# Fitting a nanobody to the helices and loops of RuvA

A surface that mixes nonpolar patches, charged side chains and exposed backbone poses a double problem. A binder must cover the nonpolar parts closely while supplying new partners for the polar groups it shields from water. The target here is such a surface on RuvA, a subunit of the Holliday junction branch migration complex, from Syntrophomonadaceae. Every structure described is a computer model, and every gain, loss or tie is likewise an estimate rather than a measurement.

Target sequence: MISFLRGELYALNTETVTIEVNGVGYEVYIPNVNQLSVNLGKEVLIHTYLQVLDNEFKLYGFENKEDLELFKLLISVSGIGAKAALNVLGTINPINFYNAIMSSDEKTLTKIPGIGKKSAQRIIFELKDKLKNHEMPTVKQNDQKVKQDEELIEAMETLGYSRSEVYPVIVKMEKAGELSGDIQKDLKVVLRNIANKVL

Starting nanobody: QVQLQESGGGLVQAGGSLRLSCAVSGITLSEINTYWYRQAPGKQRELVAIILKIGLKLYADSAKGRFTISRDNTKNTVYLQMDNLKPEDTAVYYCNAKEDNDFYWGQGTQVTVSS

Backbone model:
């Protein structure tokens, strides 16, 4: 319907901005109104989503298409309304949001206004598979493997090795099928491979 | 055999631009998520940008507004366009792809931004 607005940032309100396009003022809900304050009186381009309700229209707006697409993904989750989705984009960086979903971190998600425990669980359940690769196995090994790699790297850093030294070794060993998934065993193997690299 | 090879790194003045490429073989990019990481000396490797299989692009706060991830499925290549570079962007940049339970990394490309 309305995909974007290009016009003058005419006014800032608490949760909305007014964008003037050829003499018409559009009220647009924004994740963080304060971030637009430096653009007051200047031309902006805002990507929009039109919500049609029985008695009103609401425009939701985003400075970039990526945030609009994430907003659309969020409102596709049952029980997640436009206000809650806007709060996600205004509260947490998208990569941190992605990481919270992939690690099933309900606690981080519930800190977002309008996201309770049930909504956080639903977001994780519905979005985790959409954000992973298409043909995922029915087993949950990808999430465990990512966590195990990070734990292994952190253990090696505690022993005094840099991440830049450790990570290529871990990748080579994973490709060769030399990691067991047991942190204690894998530490010994990584240490051996780092020592052999020096020699 | 899946292989990733980064290129396009180098030395650049602050405020300049670089375009990193990650040539991928052995796997179809349109079927997987692809990632750009970077690691500065003495720091943890950090995720900079993601392009999801579904086309959604995600950026770290440090990259948002300055970096653009993209892919060309006909060349099976992922790009990271880096604009308005700062000395803090100095790092080895790695592309990464994940298929099922397997991780695939490139060897990295050095980006050095002088003041």

Residues are numbered sequentially along each chain, not by an antibody scheme. Each candidate is made from the working design, the best so far, and compared with it.

In the starting model, the nanobody's CDR2 and neighboring framework lie against target helices bearing E66, D67, E69, I95 and Y98. Its CDR1 and CDR3 meet the target loop around N133.

## The CDR2 face

The first candidate carries L58P, replacing a CDR2 leucine that packs against the ring of target Y98. It underperforms badly in silico and is set aside. The model finds no reliable placement for it, so there are no new contacts to read. Proline has less reach than leucine and restricts the backbone, and either property could disturb the fit.

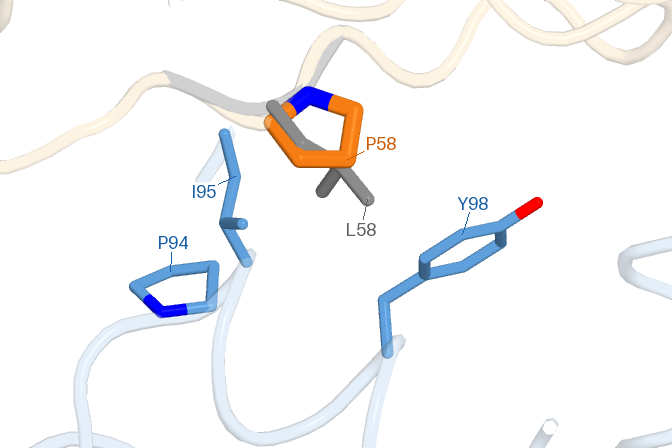
L58P, overlaid on the earlier pose near target P94, I95 and Y98, with the old side chain gray, the new one orange and target residues blue. Throughout, dashed lines are the polar contacts of just the one model drawn; some don't hold up in repeat predictions, and the text doesn't count them.

L58R offers a long, positively charged side chain in place of the same leucine beside target Y98. Computed binding goes down sharply, and the leucine stays. Again no dependable pose emerges. Arginine has ample reach, but its charged tip is probably costly to bury where leucine makes a nonpolar contact.

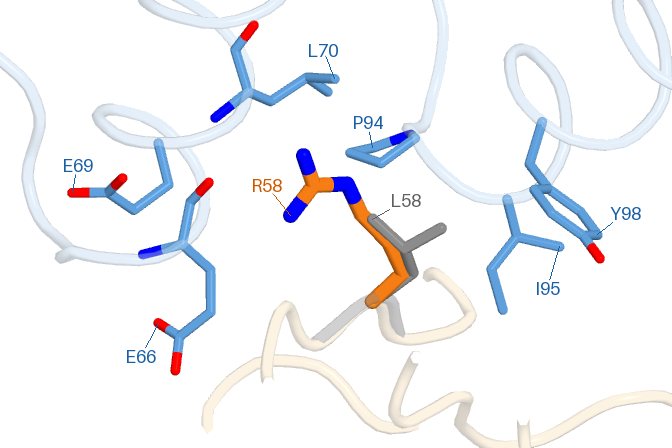
L58R, overlaid on the earlier pose, with target E66, E69, L70, P94, I95 and Y98.

K53A shortens a CDR2 lysine that only grazes target K132, H134 and E135. The modelled interaction gets stronger, and this candidate becomes the working design. The nanobody shifts its position, and A53 packs against target N133. The lysine may have been an obstacle, placing a flexible positive group near target K132, whereas a methyl group could let the loops settle together.

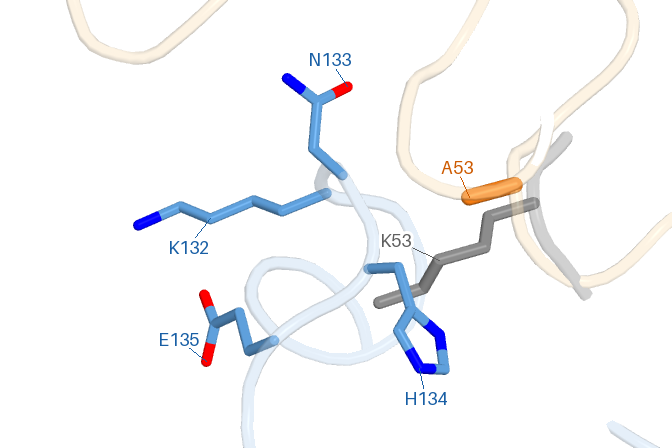
K53A beside target K132, N133, H134 and E135.

The next mutation, L56W, puts the largest aromatic side chain where a CDR2 leucine rests against target E69. This candidate falls far short of the working design in silico and is dropped. Its placement is too uncertain to interpret. A plausible reason is that the rigid indole ring needs more room than the helix surface allows.

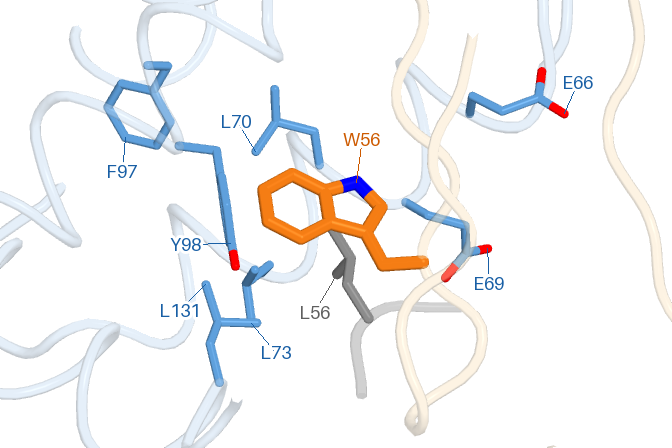
L56W among target E66, E69, L70, L73, F97, Y98 and L131.

K57R exchanges one positive side chain for another at a CDR2 position that now just brushes target E66. Computed binding goes up, so R57 joins A53 in the working design. The arginine also makes only glancing contact with E66. Its broad charged group is a reasonable neighbor for a glutamate, but the contacts do not explain the gain.

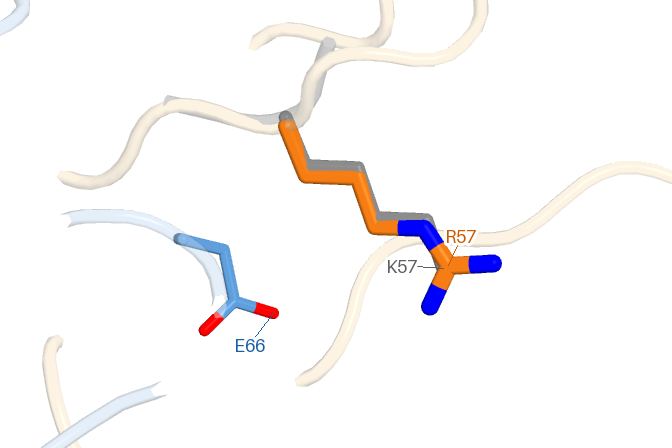
K57R near target E66, with the old binder overlaid on the new pose.

## CDR1, CDR3 and the target loop

Binder N33, in CDR1, hydrogen-bonds to target Y98 and to the backbone of target L131, while its own backbone bonds to target N133. N33L substitutes a nonpolar side chain of similar size. The modelled interaction gets much weaker, and the asparagine is retained. No trustworthy pose is found. Leucine's side chain cannot form hydrogen bonds, so it would probably cover polar groups on the target without satisfying them.

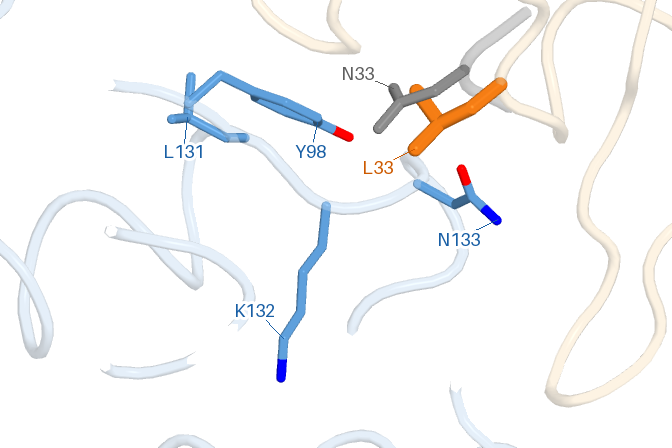
N33L, overlaid on the earlier pose, with target Y98, L131, K132 and N133.

F103P alters a CDR3 phenylalanine that has no consistent contact with RuvA. Computed binding is essentially unchanged, and the mutation is not adopted. Proline makes no lasting contact either. That so different a residue is tolerated suggests this position lies outside the interface.

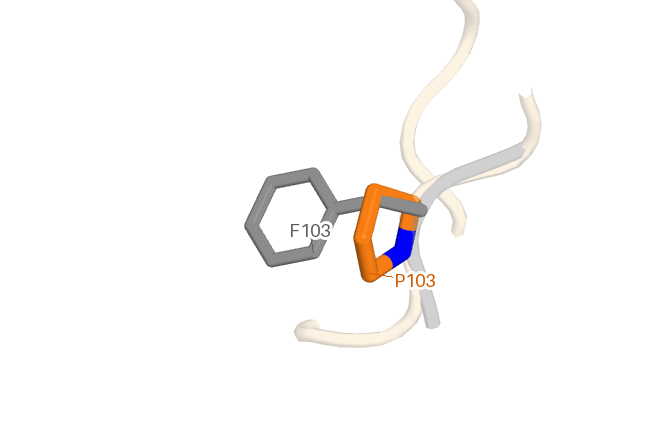
F103P, with the old binder overlaid on the new pose and no target residue close enough to draw.

The following candidate combines E31N and F103D. In CDR1, E31 shares a backbone-to-backbone hydrogen bond with target H134, while F103 still has no regular partner. The pair outperforms the working design in silico, and both mutations are carried forward. N31 keeps the backbone bond and also packs against target H134 and M136, while D103 stays clear of the target. A shorter, neutral side chain may lie against this loop more readily than glutamate. The new contacts are at position 31, but neither mutation is tested alone, so the gain belongs to the pair.

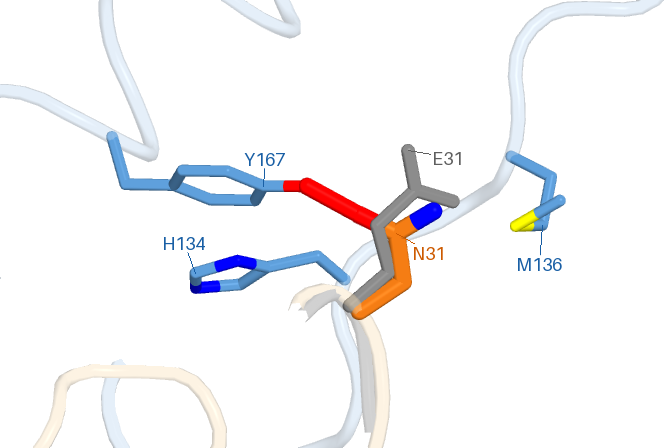
E31N near target H134, M136 and Y167, with the old binder overlaid on the new pose.

N33G removes the side chain from the asparagine that links target Y98, L131 and N133. Computed binding drops steeply, and the working design stands. G33 has no stable contact, and the nanobody moves. Binder N31 loses its backbone bond to target H134 and its packing on M136, and binder I32 leaves target N133. Binder L56 gains contact with target L70, and binder R57 forms a salt bridge with target E66, but these do not compensate. Leucine and glycine both lack the side-chain amide, which suggests that its hydrogen bonds hold CDR1 in register with the target loop.

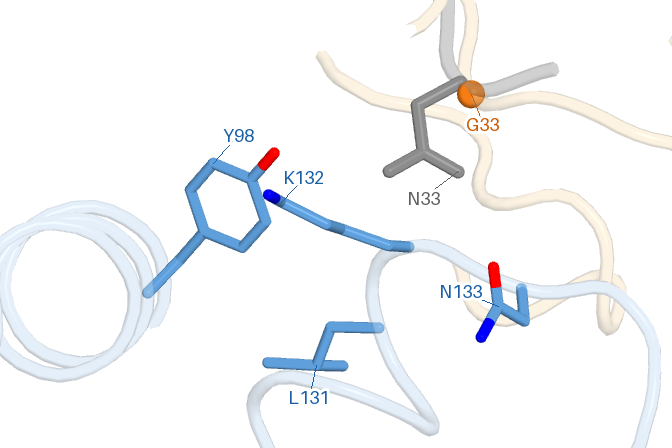
N33G with target Y98, L131, K132 and N133.

## The center and rim of the site

I54G strips the side chain from a CDR2 isoleucine that lightly touches target K130, L131 and H134. The candidate underperforms in silico and is not kept. G54 has no persistent contact, the pose shifts, and binder N31 no longer packs against target M136. Even a lightly engaged isoleucine may help position the nanobody, either by filling space or by keeping CDR2 stiffer than glycine would.

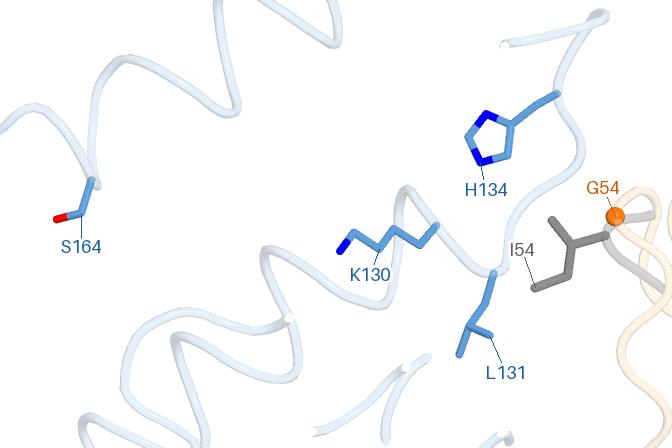
I54G near target K130, L131, H134 and S164.

Two CDR1 mutations come together in I32N and T34M. I32 packs against target N133, and T34 has no steady partner on RuvA. The modelled interaction is about as strong as before, so neither is adopted. N32 keeps the packing and adds a hydrogen bond to N133, M34 remains out of contact, and binder N31 loses its packing on target M136. The gain and loss may cancel, or the new bond may merely replace one to water.

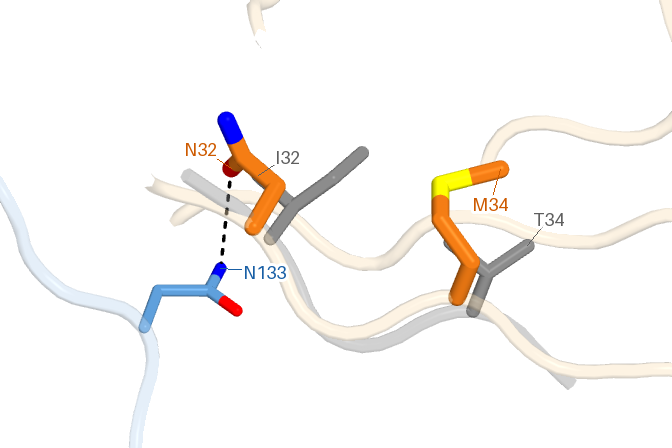
I32N and T34M, shown with target N133.

L58Y revisits the CDR2 leucine, which in the working design packs against both target P94 and Y98. Computed binding goes down by a wide margin, and L58 remains. As with proline and arginine, the model cannot place the candidate with confidence. Tyrosine offers plenty of nonpolar surface, but it is larger and flat, with a polar tip. Together, the three substitutions suggest that this spot selects for leucine's size and shape as well as its nonpolar character.

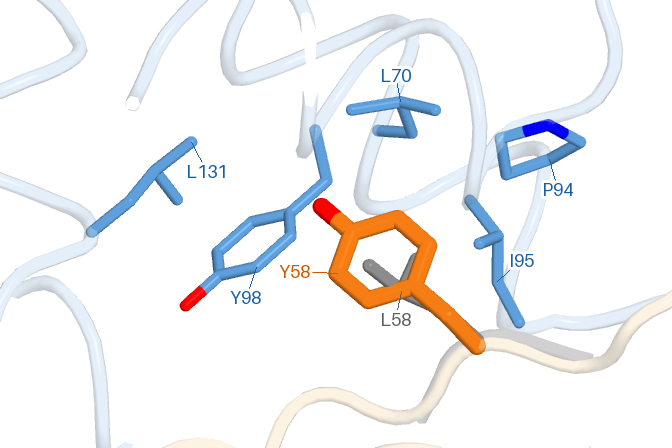
L58Y, overlaid on the earlier pose, with target L70, P94, I95, Y98 and L131.

S30Y enlarges a CDR1 serine that makes only marginal contact with target H134. The candidate is level with the working design in silico, and serine stays. Y30 packs against target M136, V146, D149, E150 and Y167, hydrogen-bonds to D149, and bonds through its backbone to Y167. Binder A53 gives up its current packing on target H134 for packing on Y167 and a backbone hydrogen bond to target R163. Binder I54 gains a backbone-to-backbone bond with target S164. These additions mostly involve a region beyond the main site, and the cost of holding it in place may offset them.

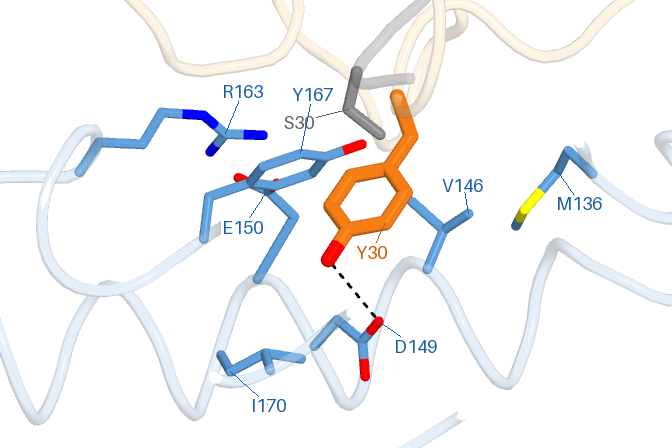
S30Y among target M136, V146, D149, E150, R163, Y167 and I170.

S30L tries a purely nonpolar replacement for the same serine at the edge of target H134. Computed binding scarcely moves, leaving the working design as it is. L30 packs against target Y167, while binder A53 again loses its contact with target H134. The exchange appears to be an even one.

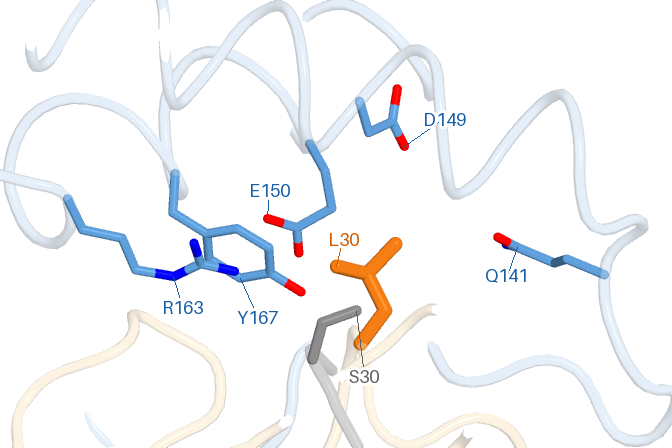
S30L with target Q141, D149, E150, R163 and Y167.

With S30N, the serine that skims target H134 becomes a small amide. Once more the modelled interaction holds steady, and S30 is retained. N30 makes a backbone hydrogen bond to target Y167. Aromatic, aliphatic and polar replacements all reach Y167 without a predicted benefit, which suggests that position 30 is a tolerant rim position.

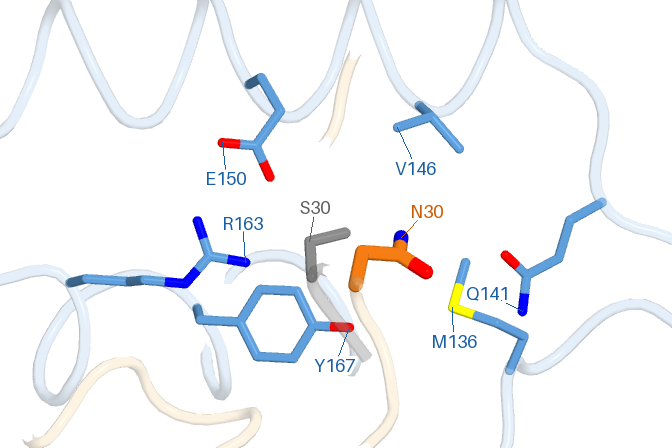
S30N with target M136, Q141, V146, E150, R163 and Y167.

Another candidate pairs I32P in CDR1 with L52Q in CDR2. I32 lies against target N133, and L52 packs against target Y98 and L131. The combination underperforms severely in silico and is discarded. P32 hardly reaches N133, and Q52 keeps L131 but loses Y98. Binder N31 loses its backbone bond to target H134 and its contact with M136, and binder N33 loses its bond to Y98. New packing of binder L29 and N33 on target N133, and a backbone bond between binder I54 and target S164, do not make up the difference. Proline may distort CDR1, and glutamine may be too polar for its nonpolar neighbors, but their effects cannot be separated here.

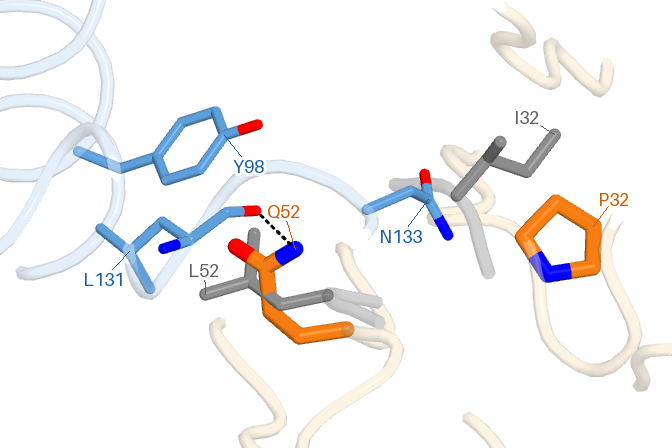
I32P and L52Q with target Y98, L131 and N133.

## The assembled interface

The best design overall carries E31N, K53A, K57R and F103D. It far outperforms the starting nanobody in silico, and its interface is predicted with confidence.

Final nanobody: QVQLQESGGGLVQAGGSLRLSCAVSGITLSNINTYWYRQAPGKQRELVAIILAIGLRLYADSAKGRFTISRDNTKNTVYLQMDNLKPEDTAVYYCNAKEDNDDYWGQGTQVTVSS

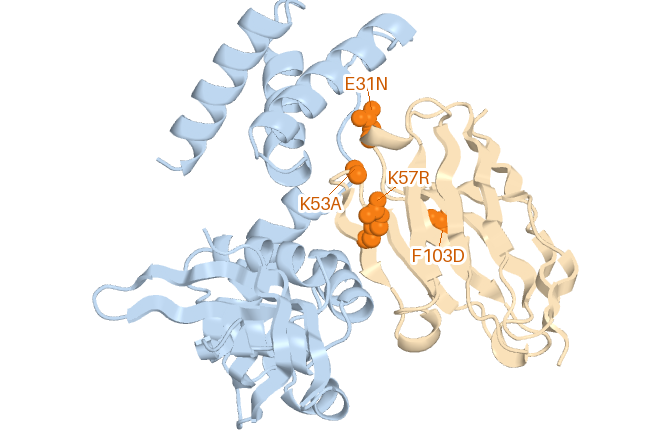
The whole final complex, with the target pale blue, the binder pale orange and the side chains that differ from the start as orange spheres.

## What this RuvA surface asks of a binder

The predictions favor a closely fitted nonpolar patch over target P94, I95, Y98 and L131, supplied by binder L47, I50, L52 and L58, with L56 alongside on target E69. Position 58 prefers leucine to proline, arginine or tyrosine, and position 56 prefers it to tryptophan.

Next to that patch, the models favor precisely placed hydrogen bonds. Asparagine at binder position 33 ties target Y98 to the loop at L131 and N133, and binder N31 continues along the loop to H134 and M136. The interface also includes hydrogen bonds from binder Y35 to target Y98, binder Y59 and D61 to target N93, and binder K98 to target N133, plus a salt bridge from binder K64 to target D67. No candidate mutates those five binder positions, so their importance is untested.

Around the edge, the predictions favor a small alanine at binder position 53, isoleucine over glycine at 54, and arginine over lysine at 57. N31 and D103 are favored as a pair, and extra contacts from position 30 bring no computed gain. The changes to avoid are losing the amide at 33, reshaping the leucines at 56 and 58, and combining proline at 32 with glutamine at 52.